The site on this condensation domain-containing protein from Streptomyces posed a mixed chemical problem. Arginines sat beside leucines and alanines along a helical stretch, while nearby strands and loops added a tyrosine, a proline and charges of both signs. A binder had to cover nonpolar surface without stranding charged groups away from water.

Target sequence: MDGLDQLARHDVVHAALGMHPDGITGLSSSLFSLAIRPAEPSRLHLTVAREALAAARSPLWKSSTRRIVDLPSELPCYLVAGTISVPGIEQPLFQAKVTTAHADGLHFLVLDLTSAALQYLDSYTEIIEAITHTISFSDPEPKPAPPGPPATSRILEVLQ

Starting antibody Fv: VH: QVQLVQSGAEVKKPGASVKVSCKASGYTFTSGAIHWVRQAPGQGLEWMGWISRYGSSTNYTQMFQGRVTMTRDTSISTAYMEVSRLRSDDTAVYYCARRSSDEEDFFGFLVWGKGTTVTVSS VL: QSALTQPPSASGSPGQSVTISCTGTSSDVEDLGFVSWYQQHPGKAPKLMIYEDDERPSGVPDRFSGSKSGNTASLTVSGLQAEDEADYYCSSLAGFYTQVFGGGTKLTVL

In silico complex, binder last:
């Protein structure tokens, strides 16, 4: 299956793959994605809340925490983070998802950071929050996913 | 443990203003939005509005636009709600409320003040 | 106010079950968003009984249960006890921080 085709089918406008040192296995991978989806302007905040709760209630979670992220813009922003079990993958994965309103009042954003590097769980949560703050300040031009080794983190380096 | 402590009962005449305080206490308290809900005698709960964590943003129901002001002093963990141009139908118990910070329940008001009775009589 | 409709009263005998409904209108709320339920005894602040449609806070007995189907939420109180006599309010999300309350239901234990 082509990972780029799946990302495109979910309105993903940015994706990045990171490879990092993992003190247990020696090397791990992470995937960051940003999706931008339309919403009815009069229902934008309700739509964000509904999407966030749907993400929080996914049956894939083995454990998760939920948090409202307090943005300077005061736009709605929800974080769900924890470990997931994906059918067909024996190793549990870390996932952090942010659902937030776009400042344009017409779209909502979904940020996803998924990683096999469980030892970096707190660091990844901080990274996705920082990206979220940057997007909210800088209008809708999202930043790339957090790096592992910077020289090897390219979306075009994902297998074709 | 977070508690919300409200100021005492007030008696006002029509046309006056009232300012109710709501102080958060508890050393594990993390800042969050404060919501205000009122209840007229024998009637139901009515959401009035909220003030954001640092007080930079407020949202009021249309019925209170131009008559209500919500403010916050983070240095003493206190929120305020002021209603101006009081009418007799503003007689009510005024509650402050917030969400729990543990488990971060998205949409329930777990913590309530005990309420402040405001009586507007001519 | 009236975006959520509750029956003004409900009653049951001790040990029975009572269900209180909460219905949104299509003109004000297209779907109910994350319903919560509050119990209020006279002279007391409201107490959260159900949040996120069907979750109970710690310390709330499991005889209180919530459900939602379409534009109608329900609170069911099973094994009715005298202390359950109170007013019950539903609330729904109308925006990120915006809430609406139902008109309330007075539950009487016969």
């Amino acid at each position: 299956m082509d990972g780029l085709d799946q990302l495109a089918r979910h309105d993903v406008v940015h994706a990045a793959l990171g490879m990092h040192p993992d003190g247990i296995t020696g090397l791990s991978s992470s995937l960051f994605s940003l999706a931008i989806r339309p919403a009815e302007p009069s229902r934008l905040h309700l739509t964000v809340a509904r999407e966030a709760l749907a993400a929080a209630r996914s049956p894939l979670w083995k454990s998760s925490t939920r948090r409202i992220v307090d943005l300077p813009s005061e736009l709605p922003c929800y974080l769900v983070a924890g470990t997931i079990s994906v059918p067909g993958i024996e190793q549990p994965l870390f996932q952090a998802k942010v659902t937030t309103a776009h400042a344009d009042g017409l779209h909502f954003l979904v940020l996803d950071l998924t990683s096999a590097a469980l030892q970096y769980l707190d660091s990844y949560t901080e990274i996705i929050e920082a990206i979220t703050h940057t997007i909210s300040f800088s209008d809708p031009e999202p930043k790339p996913a957090p790096p592992g080794p910077p020289a090897t983190s390219r979306i075009l380096e994902v297998l074709q | 443990q977070v508690q919300l402590v409200q100021s005492g009962a007030e008696v006002k005449k029509p046309g006056a203003s009232v300012k109710v305080s709501c102080k958060a206490s508890g050393y594990t308290f993390t800042s969050g939005a404060i919501h205000w809900v009122r209840q007229a005698p024998g009637q139901g709960l009515e959401w009035m509005g909220w003030i954001s964590r640092y007080g930079s943003s407020t949202n009021y129901t249309q019925m209170f636009q131009g008559r209500v002001t919500m403010t916050r002093d983070t240095s003493i963990s206190t929120a305020y709600m002021e209603v101006s141009r009081l009418r007799s139908d503003d007689t009510a118990v005024y509650y402050c409320a917030r969400r729990s910070s543990d488990e971060e329940d998205f949409f329930g008001f777990l913590v309530w003040g005990k309420g402040t009775t405001v009586t507007v009589s001519s | 106010q009236s975006a959520l409709t509750q029956p003004p009263s409900a009653s049951g005998s001790p040990g029975q079950s009572v269900t209180i409904s909460c219905t949104g209108t299509s003109s004000d709320v297209e779907d109910l968003g994350f319903v919560s339920w509050y119990q209020q005894h006279p002279g007391k602040a409201p107490k959260l009984m159900i949040y996120e449609d069907d979750e109970r806070p710690s310390g709330v007995p499991d005889r209180f249960s919530g459900s939602k189907s379409g534009n109608t939420a329900s609170l069911t109180v099973s094994g009715l006890q005298a202390e359950d006599e109170a007013d019950y309010y539903c609330s729904s999300l109308a925006g990120f921080y915006t809430q609406v309350f139902g008109g309330g239901t007075k539950l009487t234990v016969l």

HC and LC denote the binder's heavy and light chains, each numbered sequentially rather than by an antibody scheme. All structures and outcomes here were computed, not measured, and real binding may differ.

## Mutant 1

HC Phe106Glu/LC Phe96Val replaced two aromatic rings in the starting design, the first reference. HC Phe106, in CDR-H3, had rested against target Ala52, Arg66 and Tyr78, and LC Phe96, in CDR-L3, against target His45, Ile68, Pro76 and Tyr78.

The short version for this pair: worse predicted binding. No reliable bound arrangement emerged. Lost nonpolar contact was a plausible cause, though the two changes could not be judged separately.

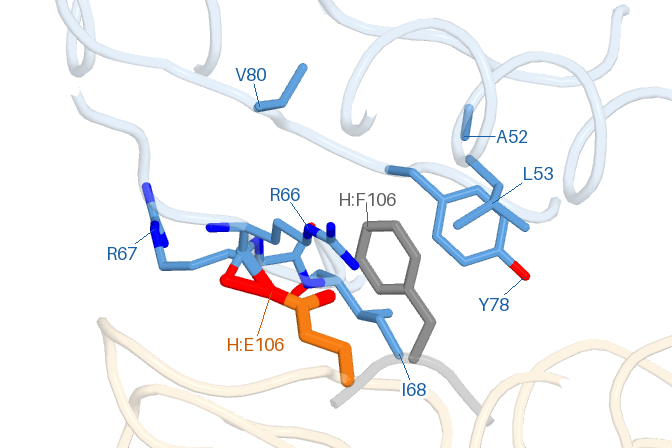
HC Phe106Glu near target Ala52, Arg66 and Tyr78, with the old side chain gray, the new one orange and target residues blue. These views use one predicted model apiece and draw its polar contacts as dashes; the text counts only contacts that most of the models share.

## Mutant 2

LC Phe34Gly removed a CDR-L1 side chain that had lain across Ala49, Arg50 and Leu53 of the target helix.

Put simply, the change was predicted to make the binder stick less tightly. Its position on the target became uncertain. Glycine probably left the helix uncovered and may also have loosened the loop.

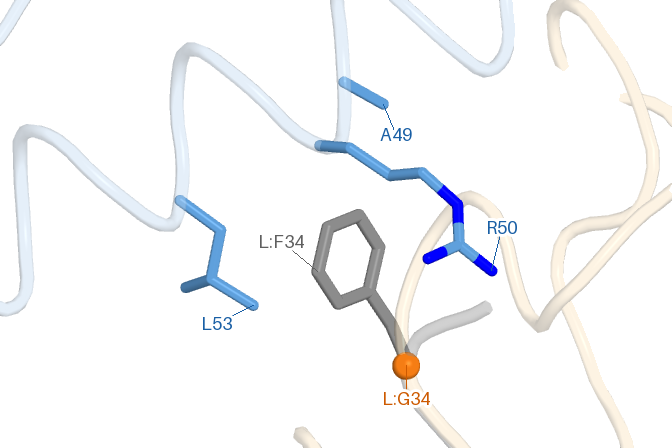
LC Phe34Gly, laid onto the earlier design's pose, with target Ala49, Arg50 and Leu53.

## Mutant 3

LC Gly33Gln added a neutral, polar side chain where CDR-L1 had only grazed target Leu46 and Arg50.

This variant was predicted to bind less strongly. It could not be placed reliably, so there were no contacts to explain the loss.

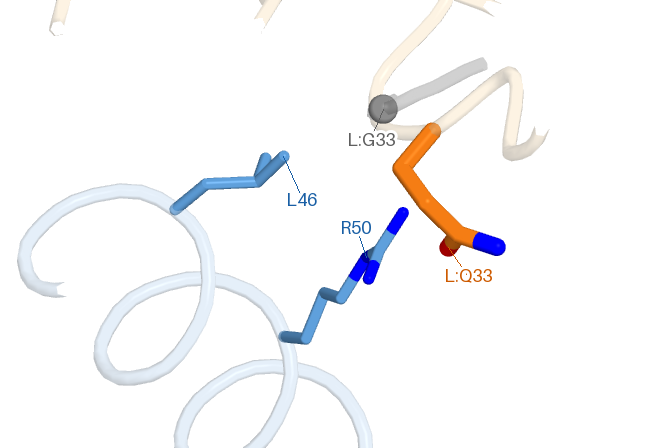
LC Gly33Gln beside target Leu46 and Arg50.

## Mutant 4

LC Phe34Ile exchanged the ring over target Ala49, Arg50 and Leu53 for a smaller, branched hydrocarbon.

The short version for LC Phe34Ile: much better predicted binding. Isoleucine kept the contacts with target Ala49 and Leu53 but gave up Arg50. Elsewhere, LC Glu55 gained a salt bridge to target Arg57, although LC Lys68 came near the like charge of target Arg50. A compact nonpolar group seemed to fit the helix better than either a ring or no side chain. This mutant became the reference.

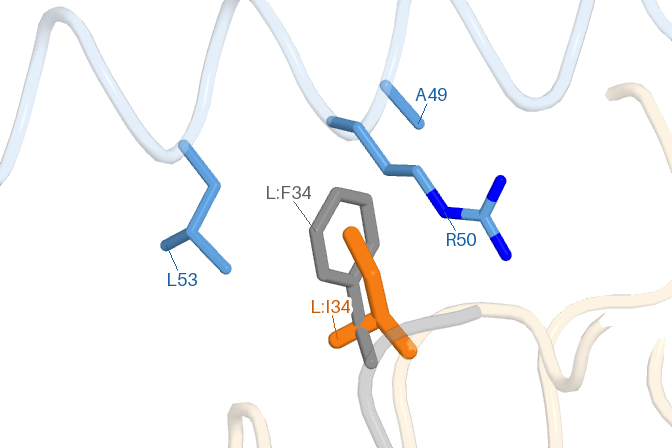
LC Phe34Ile with target Ala49, Arg50 and Leu53, the old binder laid onto the new pose.

## Mutant 5

HC Tyr54Trp enlarged a CDR-H2 aromatic residue that had only brushed target Asp70.

Put simply, the binder was expected to stick about as tightly as before. Tryptophan made the same marginal contact, suggesting that neither ring contributed much. The reference kept its tyrosine.

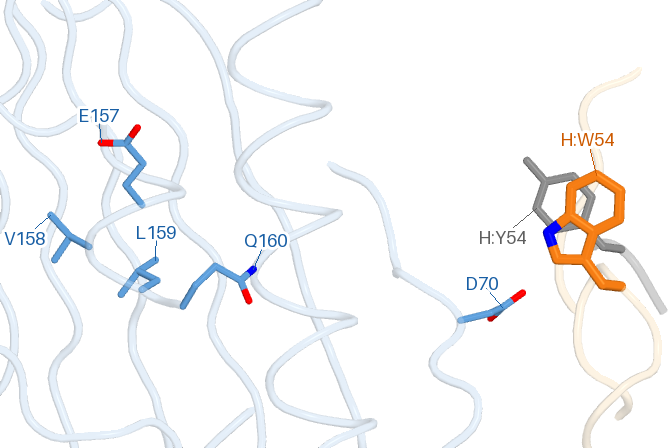
HC Tyr54Trp with target Asp70 and the stretch from Glu157 to Gln160.

## Mutant 6

LC Ile34Phe/Gly95Asp restored the earlier ring and added an acid to CDR-L3. LC Ile34 had covered target Ala49 and Leu53, while LC Gly95 had scarcely reached target His45 and Leu46.

This variant was expected to bind far less strongly. The binder sat differently, with LC Phe34 against target Arg57 and LC Asp95 against target Ala49 and Arg50. Undoing the favorable isoleucine likely accounted for part of the loss, but the aspartate's share was unknown.

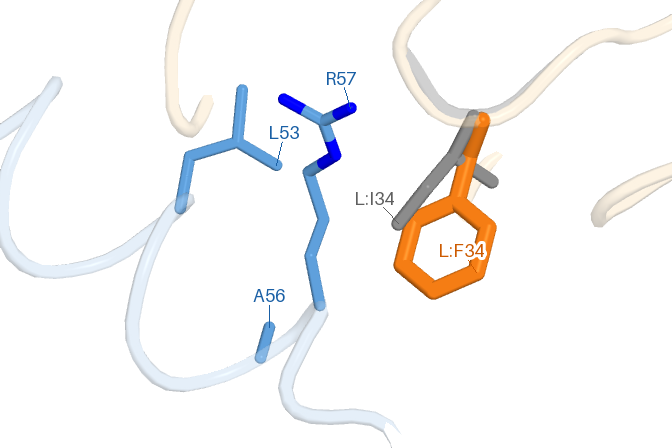
LC Ile34Phe with target Leu53, Ala56 and Arg57, the old binder laid onto the new pose.

## Mutant 7

LC Gly33Glu/Phe96Ile altered two loops. LC Gly33 had made little contact with target Leu46 and Arg50, and LC Phe96, in this reference, had leaned on target His45, Glu74, Leu75 and Pro76.

The short version for this pair: better predicted binding. LC Glu33 formed salt bridges with target Arg43 and Arg50 and lay against Leu46, while LC Ile96 retained target His45 and Pro76. Neighboring LC Tyr97 gained contact with target Pro76 and Tyr78 and a hydrogen bond to the Cys77 backbone. The LC Leu32 backbone lost its hydrogen bond to target Arg50.

Charge pairing may have supplied what neutral glutamine had lacked, and the smaller isoleucine may have made room for the tyrosine. Neither change was tried alone, and both entered the new reference.

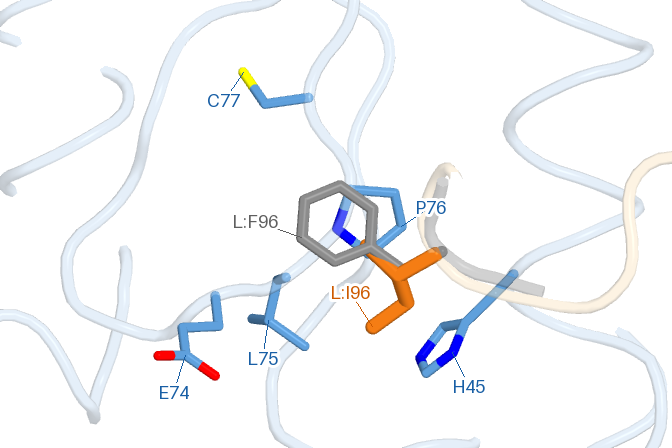
LC Phe96Ile with target His45, Glu74, Leu75, Pro76 and Cys77.

## Mutant 8

HC Phe106Ile/Phe107Pro replaced adjacent rings in CDR-H3. HC Phe106 had nestled among target Ala52, Arg66, Arg67, Tyr78 and Leu79, and HC Phe107 had met target Ala49 and Tyr78.

Put simply, the pair was predicted to make the binder stick far less tightly. No dependable complex resulted. The smaller side chains probably could not fill the space around target Tyr78, and proline may have distorted the loop.

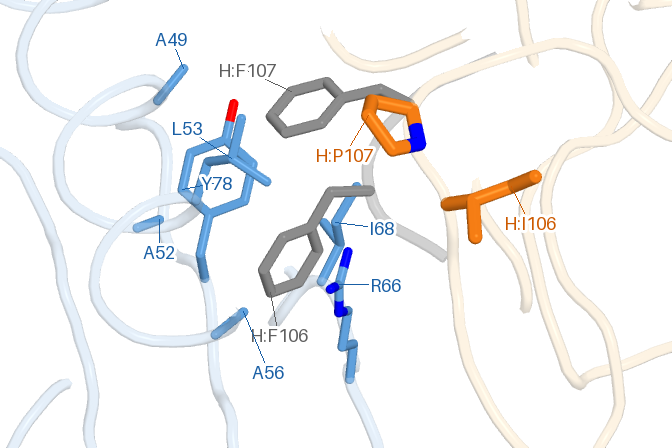
HC Phe106Ile/Phe107Pro, laid onto the earlier design's pose, with target Ala49, Ala52, Arg66 and Tyr78.

## Mutant 9

HC Ser52Tyr/Ser57Pro changed two CDR-H2 serines that had lightly touched target Asp70 and Glu74, respectively.

This variant was predicted to bind less strongly. The tyrosine settled against target Asp70, while the proline remained at the fringe of Glu74. Shielding an acid from water or stiffening the loop could have been costly, but the contacts gave no clear explanation.

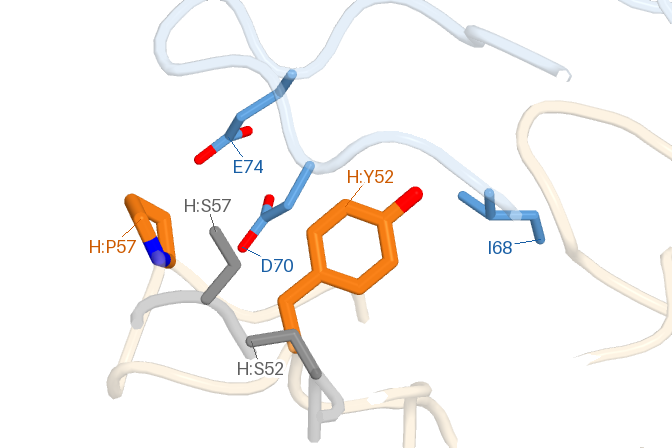
HC Ser52Tyr/Ser57Pro near target Ile68, Asp70 and Glu74.

## Mutant 10

HC Glu103Asn/Phe107Tyr removed a charge and added a hydroxyl in CDR-H3. HC Glu103 had skimmed target Thr65 and Arg66, and HC Phe107 had pressed on target Ala49 and Tyr78.

The short version for these changes: worse expected binding. HC Asn103 contacted target Thr65 and hydrogen-bonded to the Arg66 backbone, but HC Tyr107 found no consistent partner. Its hydroxyl may have suited that nonpolar spot poorly, although the lost charge could also have mattered.

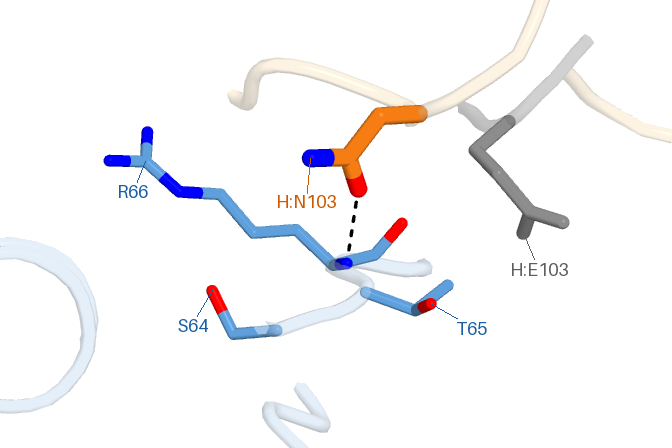
HC Glu103Asn beside target Ser64, Thr65 and Arg66.

## Mutant 11

HC Phe106Glu, now on its own, put an acid in place of the ring among target Ala52, Arg66, Arg67, Tyr78 and Leu79.

Put simply, the modelled binder stuck much less tightly. Glutamate kept only a glancing contact with target Arg66. HC Asp105 came against that arginine, and LC Glu52 lost its salt bridge to target Arg57. Despite the nearby positive charges, this position apparently needed nonpolar bulk.

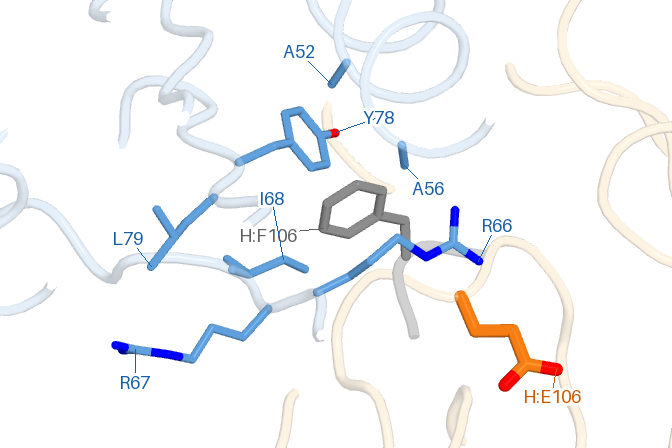
HC Phe106Glu with target Ala52, Arg66, Arg67, Tyr78 and Leu79.

## Mutant 12

LC Glu33Phe substituted a ring for the acid that had paired with target Arg43 and Arg50 and touched Leu46.

This variant was predicted to bind far less strongly, and its placement on the target was unresolved. Alongside the glutamine result, this suggested that the position favored negative charge rather than simply a larger side chain.

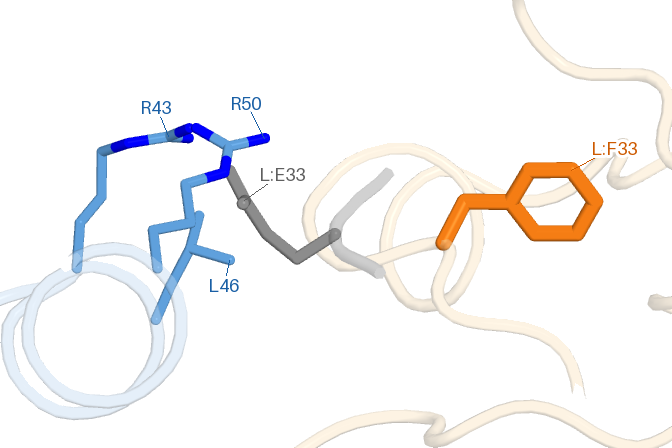
LC Glu33Phe with target Arg43, Leu46 and Arg50.

## Mutant 13

HC Ser52Tyr/LC Tyr97Trp enlarged a residue on each chain. HC Ser52 had hardly met target Asp70, whereas LC Tyr97 had lain against target Ile68, Pro76 and Tyr78 and hydrogen-bonded to the Cys77 backbone.

The short version for this combination: worse predicted binding. HC Tyr52 contacted target Asp70 and Glu74, with hydrogen bonds to Asp70 and the Leu71 backbone. HC Arg53 left the like charge of target Arg67 for a salt bridge with Asp70. However, LC Trp97 kept only target Ile68 and Tyr78, and LC Glu52 lost its bridge to target Arg57. Those losses may have outweighed the gains, though HC Ser52Tyr, also present in mutant 9, could itself have been unfavorable.

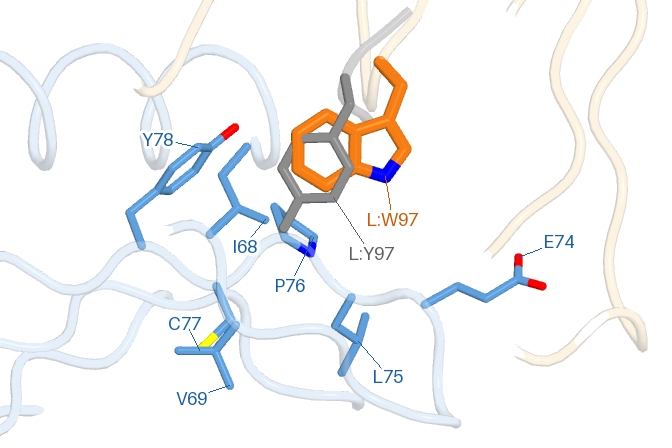
LC Tyr97Trp with target Ile68, Pro76, Cys77 and Tyr78.

## Mutant 14

LC Ile34Met/Tyr97Lys introduced two flexible side chains. LC Ile34 had sat on target Leu53, and LC Tyr97 had engaged target Ile68, Pro76, Tyr78 and the Cys77 backbone.

Put simply, the pair was expected to make the binder stick much less tightly. Methionine covered target Ala49 and Leu53, but lysine traded the tyrosine's contacts for a salt bridge to target Asp70. HC Phe107 lost target Ala49, and LC Glu52 and Glu55 lost their bridges to target Arg57. Removing the tyrosine seemed the likelier cause, though it was not isolated.

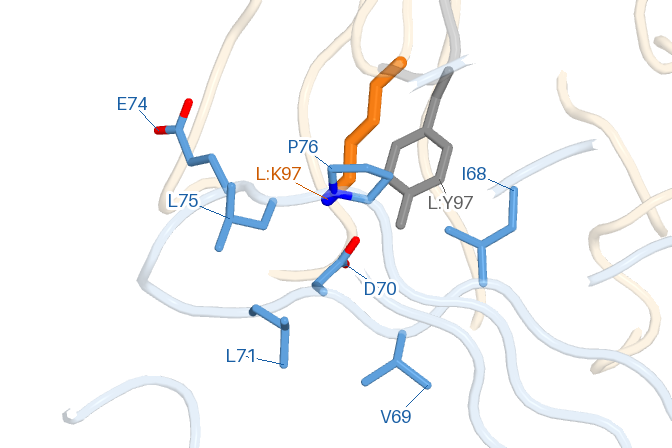
LC Tyr97Lys with target Ile68, Asp70 and Pro76.

## The resulting design

The best design was mutant 7, carrying LC Gly33Glu/Phe34Ile/Phe96Ile. It was predicted to bind far better than the start, with moderate confidence in the modelled interface.

Final sequence: VH: QVQLVQSGAEVKKPGASVKVSCKASGYTFTSGAIHWVRQAPGQGLEWMGWISRYGSSTNYTQMFQGRVTMTRDTSISTAYMEVSRLRSDDTAVYYCARRSSDEEDFFGFLVWGKGTTVTVSS VL: QSALTQPPSASGSPGQSVTISCTGTSSDVEDLEIVSWYQQHPGKAPKLMIYEDDERPSGVPDRFSGSKSGNTASLTVSGLQAEDEADYYCSSLAGIYTQVFGGGTKLTVL

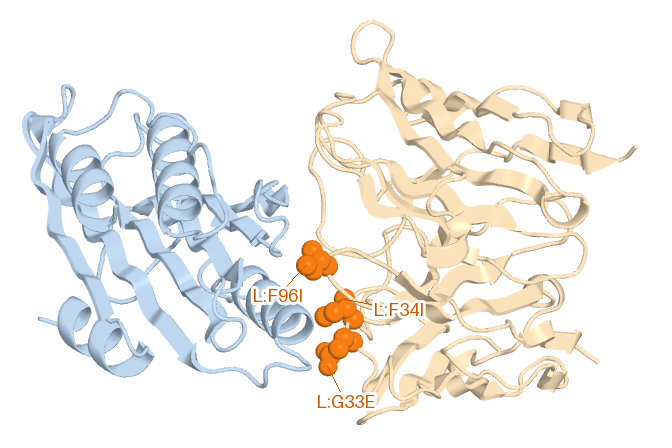
The whole final complex, target pale blue and binder pale orange, with side chains that differ from the start as orange spheres.

The predictions favored a nonpolar center flanked by acids. Phenylalanines at HC 106 and 107 met target Tyr78, as did a tyrosine at LC 97 that also bonded to the target backbone. Of these, only HC 106 was tested alone. Compact isoleucine suited LC 34 over target Leu53 and was accommodated at LC 96 beside target His45 and Pro76. Among the acids, LC Glu33 paired with target Arg43 and Arg50, while LC Glu52, Asp54 and Glu55, never varied, surrounded target Arg57.

The predictions argued against an acid at HC 106, glycine or phenylalanine at LC 34, and glutamine or phenylalanine at LC 33. Mutants that replaced HC Phe107 or LC Tyr97 also fared worse, even when new polar bonds appeared, and extra bulk in CDR-H2 brought no predicted gain.